# Binding a hydrophobic loop with an acidic rim: a nanobody on a Trm112 family protein

The difficulty with this site is that it asks for two kinds of chemistry at once. The target, a Trm112 family protein from environmental samples, presents a greasy loop (I51, P52, I53, M54, L55, P56) flanked by M5, L9 and L59. Right beside it lies a polar, largely acidic margin: D49, E50, E58, D61 and Q64. A binder has to cover the first without leaving the charges and hydrogen-bonding groups of the second unsatisfied.

Everything below was computed, structures and binding effects alike; the effects are plausible, but they are predictions, not measurements.

Target sequence: MNRKMLEILACPIDKFHPLELFANKSDDEKVAEGTLYCQECSRFFPIIDEIPIMLPDELRDKKQDIEFLKRNIKELPEKIVKQASPWHL

Starting nanobody (VHH), the first working design: QVQLVESGGGLVQAGGSLRLSCAASGFTGSIYAAAWYRQAPGKEREWVAAIIPITGSTRYADSVKGRFTISRDNAKNTVYLQMNSLKPEDTAVYYCNVYILDSGGRFGNYWGQGTQVTVSA

In silico complex, binder last:
């Protein structure tokens, strides 16, 4: 994900902007792995291989999302790991 | 400008097979997620299957698991639904839903017009 996309990204559920970014693998221009978070609906959205997975709940893969949270647990605050939607650890 | 063309629907006997196609055009960039939904007369539209190509994720509704397979062709920007062991209760209009990340970094969510699948006893 190009970091400049944060200027235009909104939550796909409630259209809230701006989203919070928690980078795990990144440089000054791009985020290869990280998490986008909507503070209004408390949803998280994974960034995997530079692609932000901005999907409604019914299209999310719970098993893969849980594995993603475990893989990123050290880089994420408890509000995401323990409390986020659509699911958390 | 984004166009989705669904095809492959029709009339088939129970136990038969159909392959639905959803060809996406009129954009630059990539399909990062796709799904199939269906709507039978007098019922709400329901989710059937989803694919997230970058993670390799495929998911299915319980009612179709083991019978239906979602896939895509990266080169053709086409999403497929292989429907095997069809039952009369699979009769519905099937809709393709795609999520596109364009080359400018913008997201779009698009729906097809639907294709009728009718399964006779």
């Amino acid at each position: 994900m190009n970091r400049k996309m944060l200027e235009i990204l909104a939550c796909p559920i409630d259209k809230f902007h701006p989203l919070e970014l928690f980078a795990n693998k990144s440089d000054d221009e791009k985020v290869a792995e990280g998490t986008l978070y909507c503070q209004e609906c408390s949803r998280f959205f994974p960034i995997i291989d530079e692609i932000p997975i901005m999907l409604p709940d019914e299209l999310r893969d719970k098993k893969q999302d849980i594995e993603f949270l475990k893989r990123n647990i050290k880089e994420l605050p408890e509000k995401i790991v323990k409390q986020a939607s659509p699911w958390h650890l | 400008q984004v166009q989705l063309v669904e095809s492959g629907g029709g009339l088939v006997q129970a136990g038969g097979s159909l392959r639905l196609s959803c060809a996406a055009s009129g954009f630059t960039g990539s399909i990062y997620a796709a799904a199939w939904y269906r709507q039978a007369p007098g019922k709400e539209r329901e989710w059937v299957a989803a694919i997230i190509p970058i993670t390799g994720s495929t998911r299915y509704a319980d009612s179709v698991k083991g019978r239906f397979t979602i896939s895509r062709d990266n080169a053709k920007n086409t999403v497929y639904l292989q429907m095997n062991s069809l039952k009369p209760e699979d009769t519905a209009v099937y809709y393709c839903n795609v999520y596109i990340l364009d080359s400018g970094g913008r997201f779009g969510n698009y729906w097809g017009q639907g294709t009728q699948v009718t399964v006779s006893a």

Numbering runs straight along each chain, so it won't match the usual antibody schemes.

## CDR2 and CDR1 over the loop and its acidic edge

The first candidate carried S to T at position 57, and its affinity for the target was predicted to fall. In the working design, the binder's S57, in CDR2, hydrogen-bonded to the target's D61 and rested against it. T keeps the hydroxyl but is bulkier, which may be what the spot resisted. Its own placement was not modelled with confidence.

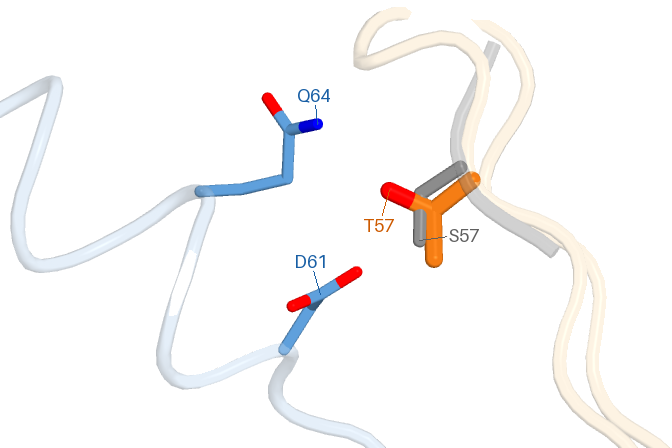
Close-up of S to T at position 57, with the old side chain in gray, the new one in orange and the target's D61 and Q64 in blue. The close-ups each come from a single predicted structure, whose polar contacts are dashed; the discussion ignores those that don't recur across predictions.

Y to G at position 32 on the binder: predicted binding down vs. the working design. Y32, in CDR1, lay against the target's I51 and L55, and its side chain hydrogen-bonded to the backbone of M54. G has no side chain to do either job, which probably accounts for the drop, though the model gave no reliable contacts for G32.

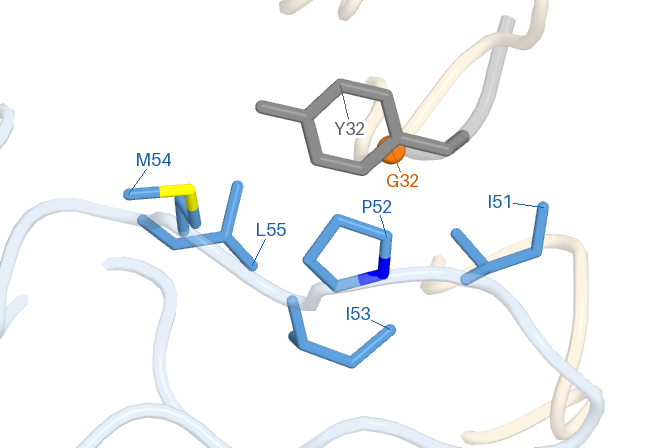
Close-up of Y to G at position 32, with the target's I51, P52, I53, M54 and L55.

I'd call I to S at position 54 a loser for predicted binding to the target. I54, in CDR2, packed against the target's D49 and I51. S is smaller and polar, so it likely offered I51 a poorer partner. Where S54 would settle was left uncertain.

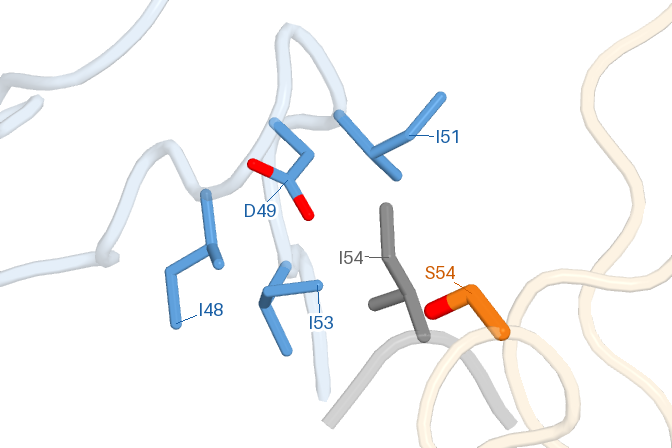
Close-up of I to S at position 54, the variant laid onto the earlier design's pose, with the target's I48, D49, I51 and I53.

Were the binder to carry S to W at position 57, its affinity for the target was expected to fall. The same S57 contacts with the target's D61 were at stake. W is far larger and lacks the hydroxyl, and size again looks like the plausible problem. The modelled pose was too unsure to show what W57 touched.

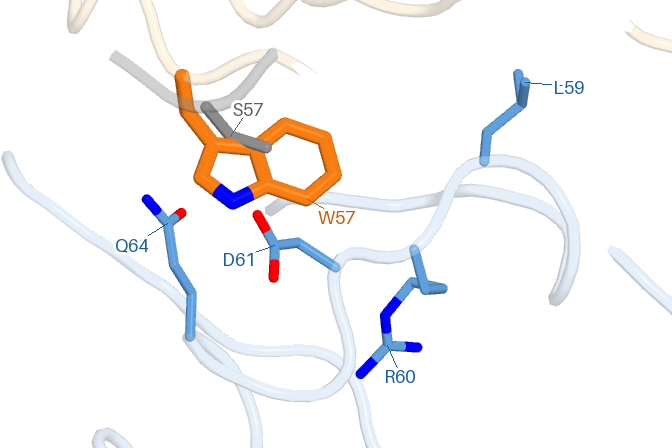
Close-up of S to W at position 57, the variant laid onto the earlier design's pose, with the target's L59, R60, D61 and Q64.

## The CDR3 tyrosine and its CDR2 neighbours

Y to V at position 99 on the binder: predicted binding far down vs. the working design. Y99, in CDR3, covered the target's L55, P56 and L59. V is greasy too, but it is smaller and has no ring, so it probably left much of that surface uncovered. No trustworthy contacts were available for V99.

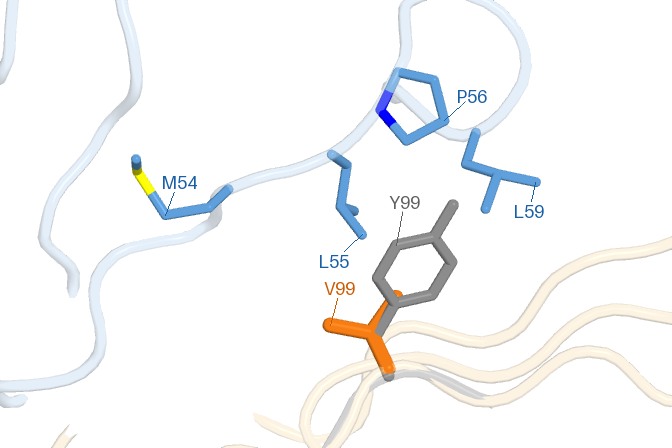
Close-up of Y to V at position 99, the variant laid onto the earlier design's pose, with the target's M54, L55, P56 and L59.

I'd call S to Y at position 57 a loser for predicted binding to the target. Y brings a hydroxyl back next to the target's D61, but on a much bigger side chain, and bulk remains the reading that fits. As with the other candidates here so far, the new residue's position was not settled.

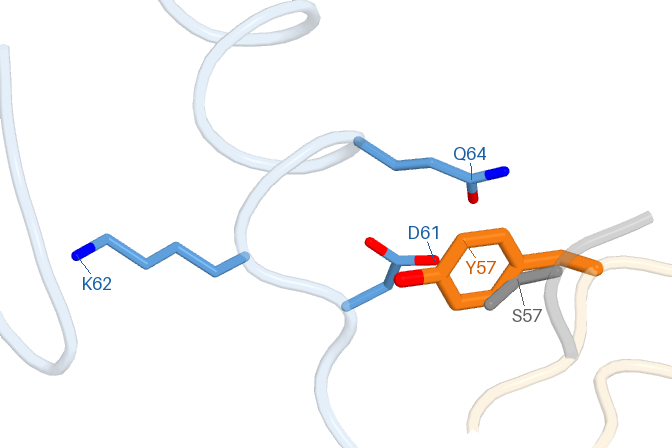
Close-up of S to Y at position 57, the variant laid onto the earlier design's pose, with the target's D61, K62 and Q64.

With I to F at position 52, the binder's affinity for the target was predicted to fall. I52, in CDR2, packed against the target's I53 and L55. F is also hydrophobic, so lost greasiness is a weak explanation; its larger, flat ring may simply have fitted less well. The model could not place F52 firmly enough to check.

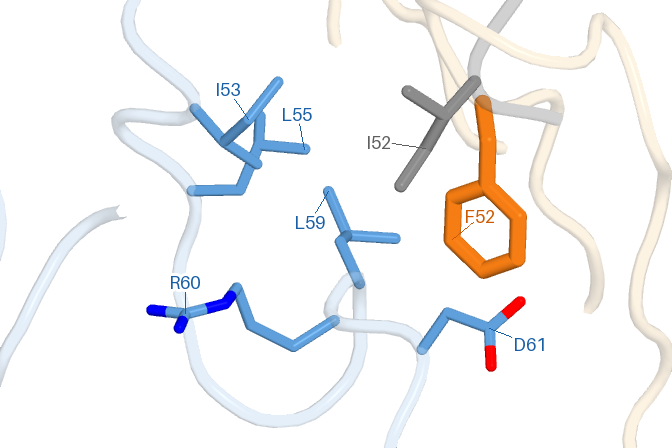
Close-up of I to F at position 52, with the target's I53, L55, L59, R60 and D61.

## The CDR1 tip, and positions 99 and 57 again

S to V at position 30 on the binder: predicted binding up vs. the working design. S30, in CDR1, had no steady contact with the target; V30 made only a marginal one, with I51. A greasy side chain near an isoleucine is sensible chemistry, but so slight a touch hardly explains the gain. V30 was carried forward.

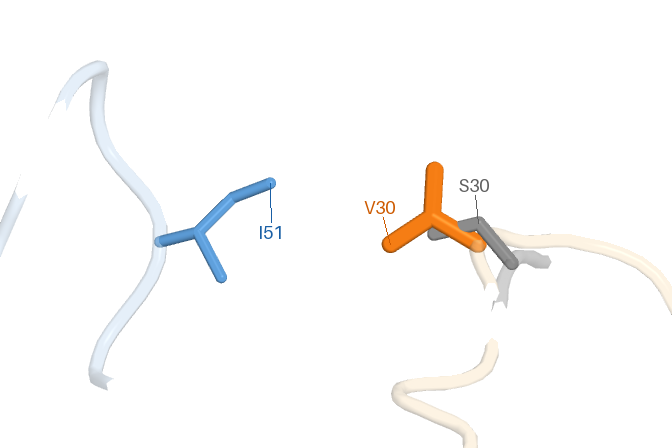
Close-up of S to V at position 30, with the target's I51.

Y to V at position 99 came up again, now alongside V30, and I'd call it a clear loser for predicted binding to the target. The predicted drop was large, as before. Y99 still covered the target's L55, P56 and L59, and the smaller, ringless V again had no dependable placement.

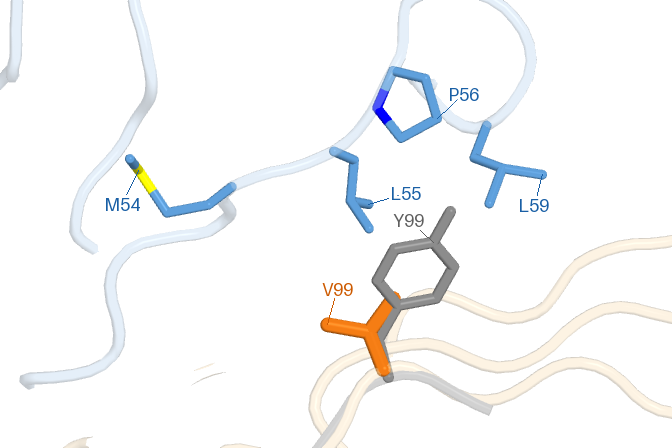
Close-up of Y to V at position 99 in the V30 design, the variant laid onto the earlier design's pose, with the target's M54, L55, P56 and L59.

Should the binder have carried S to I at position 57, its affinity for the target was predicted to fall a long way. I is both bulkier than S and unable to hydrogen-bond to the target's D61, a poor match for a charged neighbour. The contacts of I57 itself could not be read with confidence.

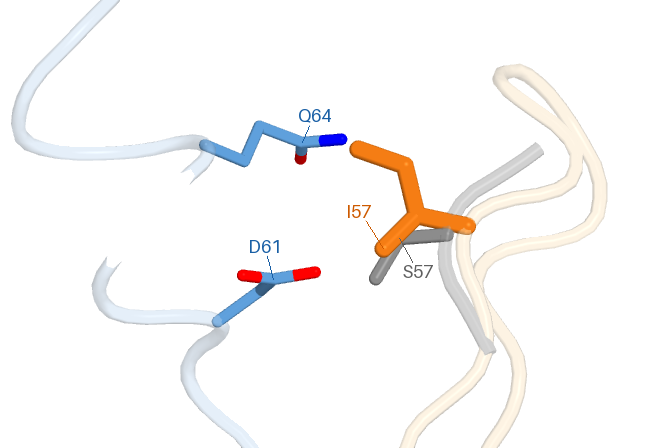
Close-up of S to I at position 57, the variant laid onto the earlier design's pose, with the target's D61 and Q64.

## CDR3 over L9, and CDR1 on the loop

F to Y at position 107 on the binder: predicted binding up vs. the working design. F107, in CDR3, packed against the target's M5, L9, P52 and M54. Y107 kept L9 and M54, gave up the other two, and gained a side-chain hydrogen bond to the backbone of A10. That new polar contact, made while keeping an aromatic ring, may have outweighed the lost packing. Y107 joined V30 in the working design.

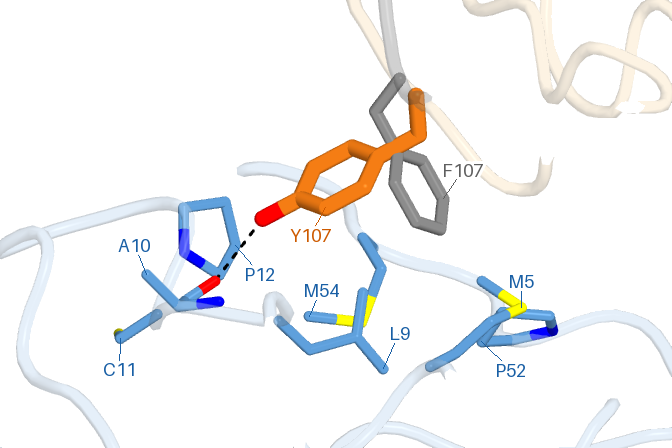
Close-up of F to Y at position 107, with the target's M5, L9, A10, C11, P12, P52 and M54.

I'd call Y to W at position 32 a clear loser for predicted binding to the target. By this point Y32 packed against the target's I51, I53, M54 and L55 while hydrogen-bonding to the backbone of M54. W is aromatic but lacks the tyrosine hydroxyl, so that bond was probably missed. Its modelled position was too doubtful to confirm this.

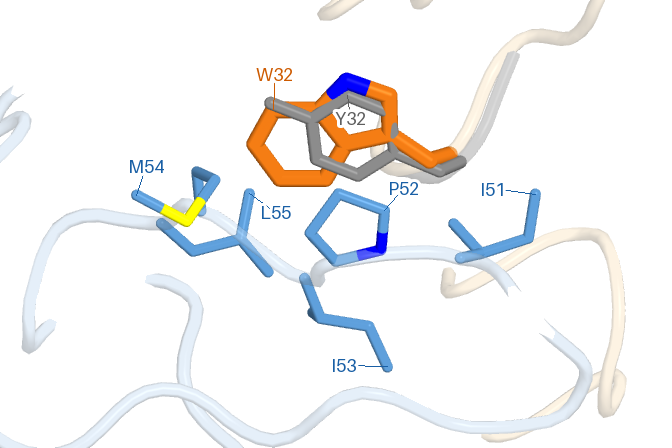
Close-up of Y to W at position 32, the variant laid onto the earlier design's pose, with the target's I51, P52, I53, M54 and L55.

With L to W at position 101, the binder's affinity for the target was predicted to rise. L101, in CDR3, touched only the target's P52. W101 reached M1, M5, L9, I51 and P52, and its large aromatic surface plausibly suits that greasy patch. Nearby, the binder's I54 gained packing on I51 and T55 on Q64, while Y32 and Y107 let go of their packing on M54. W101 was kept, alongside V30 and Y107.

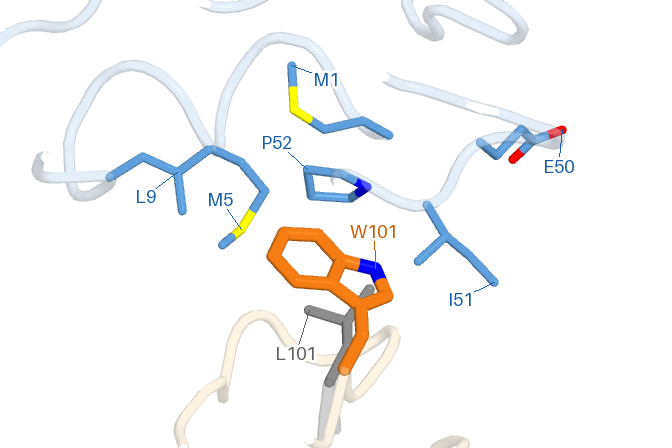
Close-up of L to W at position 101, with the target's M1, M5, L9, E50, I51 and P52.

## The CDR1 floor and the CDR2 rim

A to I at position 35 on the binder: predicted binding far down vs. the working design. A35, in CDR1, packed against the target's L59, and I35 still did. What disappeared was the packing of the binder's Y37 against E58. The larger side chain may have crowded its surroundings, though one lost contact is thin evidence for so large a drop.

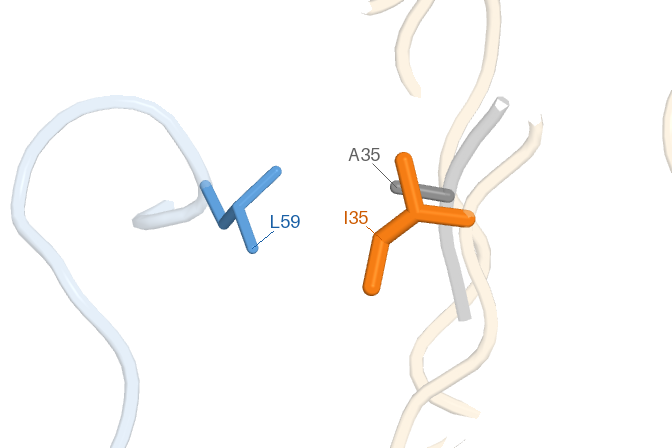
Close-up of A to I at position 35, with the target's L59.

I'd call R to L at position 59 a clear loser for predicted binding to the target. R59, in CDR2, hydrogen-bonded through its side chain to the backbone of the target's E58 and R60, and packed against R60 and D61. L59 on the binder has neither the charge nor the hydrogen bonds, which likely suits an acidic edge badly. The whole pose shifted, leaving it against the target's E7 and I8 instead.

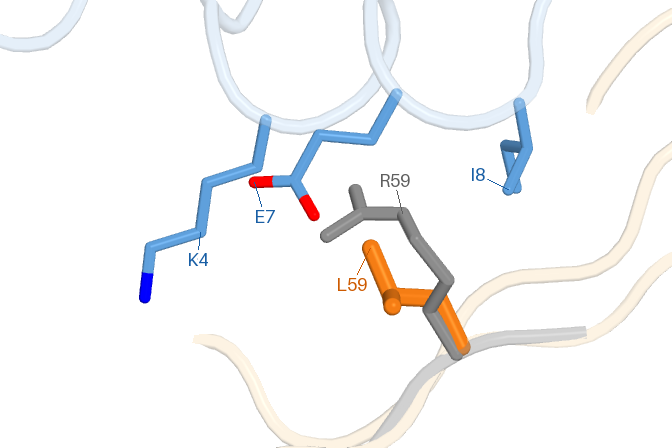
Close-up of R to L at position 59, the old binder laid onto the new pose, with the target's K4, E7 and I8.

Were the binder to carry T to S at position 55, its affinity for the target was expected to fall a long way. T55, in CDR2, hydrogen-bonded to the target's Q64 through both backbone and side chain, and packed on it. S55 kept both bonds but lost the packing, probably for want of threonine's methyl group. Around it, I52 exchanged L55 for D61, I54 lost I51, and S57 lost its bond to D61, while the binder's P53 picked up I53 and L55.

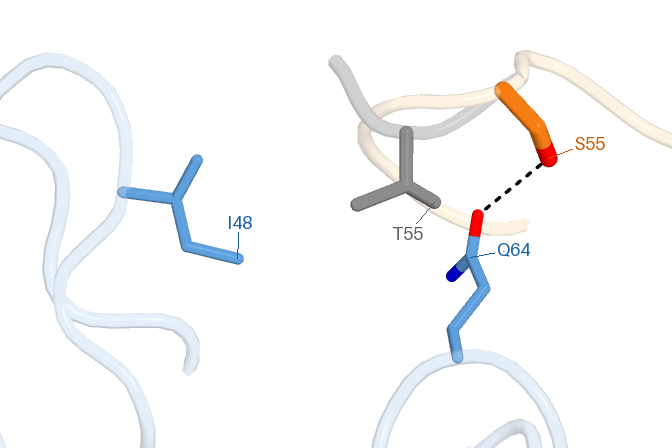
Close-up of T to S at position 55, with the target's I48 and Q64.

## The CDR3 base and the Q64–D61 edge

Y to S at position 107 on the binder: predicted binding far down vs. the working design. Y107 had packed against the target's L9 and hydrogen-bonded to the backbone of A10; S107 held no steady contact. S does have a hydroxyl, but it is small and has no ring, so it probably could not replace either interaction.

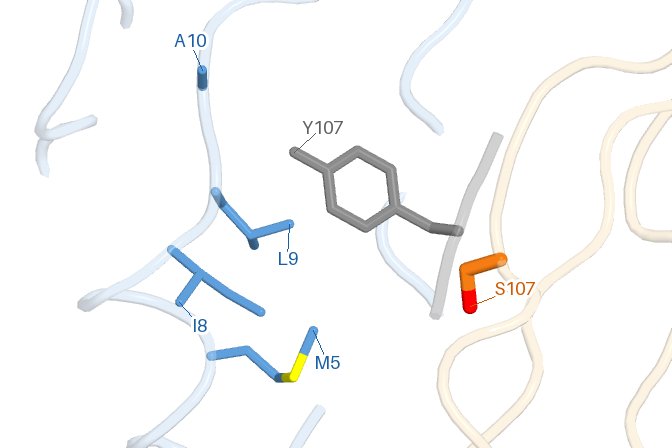
Close-up of Y to S at position 107, with the target's M5, I8, L9 and A10.

I'd call T to N at position 55 a clear loser for predicted binding to the target. N55 kept a side-chain hydrogen bond to Q64 but lost the backbone one and the packing. The binder's Y37, I52 and I54 also lost their packing on E58, L55 and I51, respectively. Polarity alone, it seems, did not make N a stand-in for T.

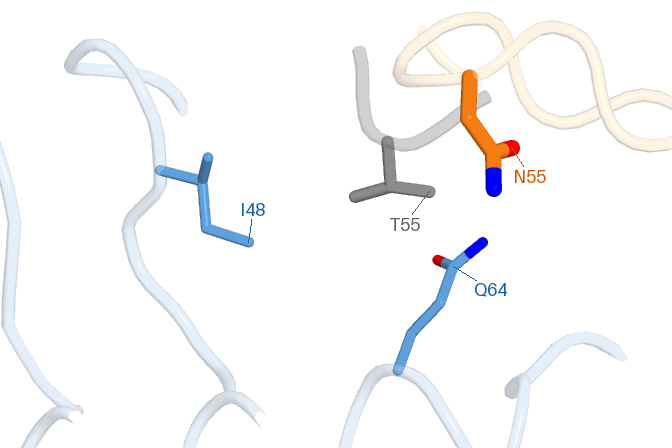
Close-up of T to N at position 55, with the target's I48 and Q64.

With S to N at position 57, the binder's affinity for the target was predicted to fall a long way. N57 still hydrogen-bonded to the target's D61 and packed on it, so the local contacts don't explain the result. Next door, however, T55 lost every contact with Q64, perhaps because the larger N disturbed that stretch of CDR2.

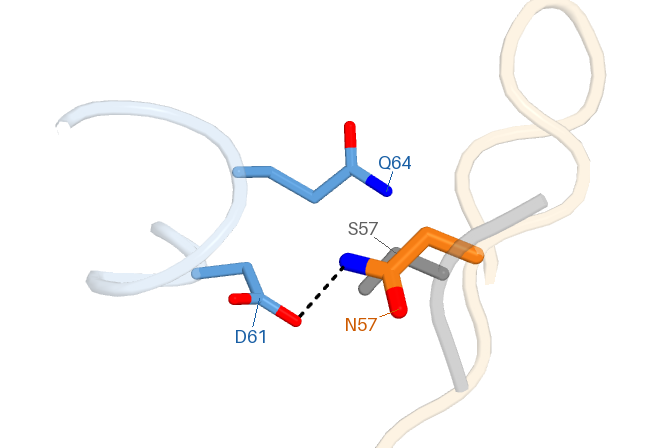
Close-up of S to N at position 57, with the target's D61 and Q64.

## The design that came out on top

The best design carried V30, W101 and Y107, and was predicted to bind far better than the start, with a confidently modelled interface.

Final sequence: QVQLVESGGGLVQAGGSLRLSCAASGFTGVIYAAAWYRQAPGKEREWVAAIIPITGSTRYADSVKGRFTISRDNAKNTVYLQMNSLKPEDTAVYYCNVYIWDSGGRYGNYWGQGTQVTVSA

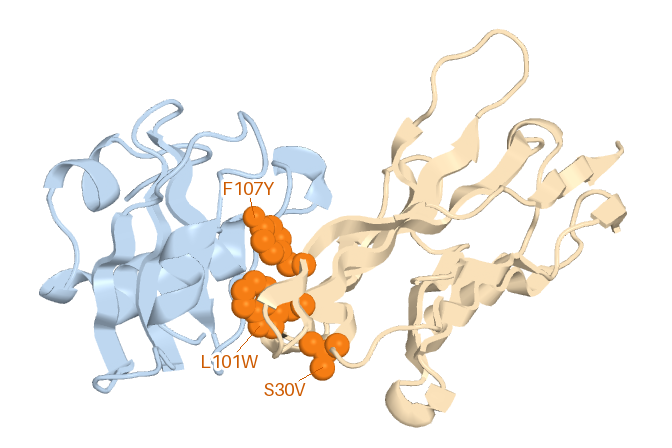
The whole final complex, with the target in pale blue, the binder in pale orange, and the side chains that differ from the start as orange spheres.

## What this target wants from a binder

The predictions favored broad aromatic cover over the greasy surface, with hydrogen bonds at its edges. In CDR3, Y99 sat over L55, P56 and L59, and V failed there twice. W at position 101 did better than L near M5, L9 and P52. Position 107 favored a ring with a hydroxyl: Y over F, and both over S, which was tried only in place of Y. In CDR1, Y32 seemed to need both its ring and its hydroxyl, since neither G nor W held up.

CDR2 left less room for change. Position 57 favored a small S beside D61; T, Y, W, I and N are all larger, and all were predicted to be worse. Position 55 favored T, which both packed on and hydrogen-bonded to Q64. R59 suited the acidic edge, while I52 and I54 suited the hydrophobic loop, though each of those three rests on a single substitution.

The things to avoid were bulk at positions 35 and 57, small side chains where a tyrosine covers the loop, and a greasy residue in place of R59. The case for V30 is the least explained: it was predicted to help, but its contact with I51 was too slight to say why.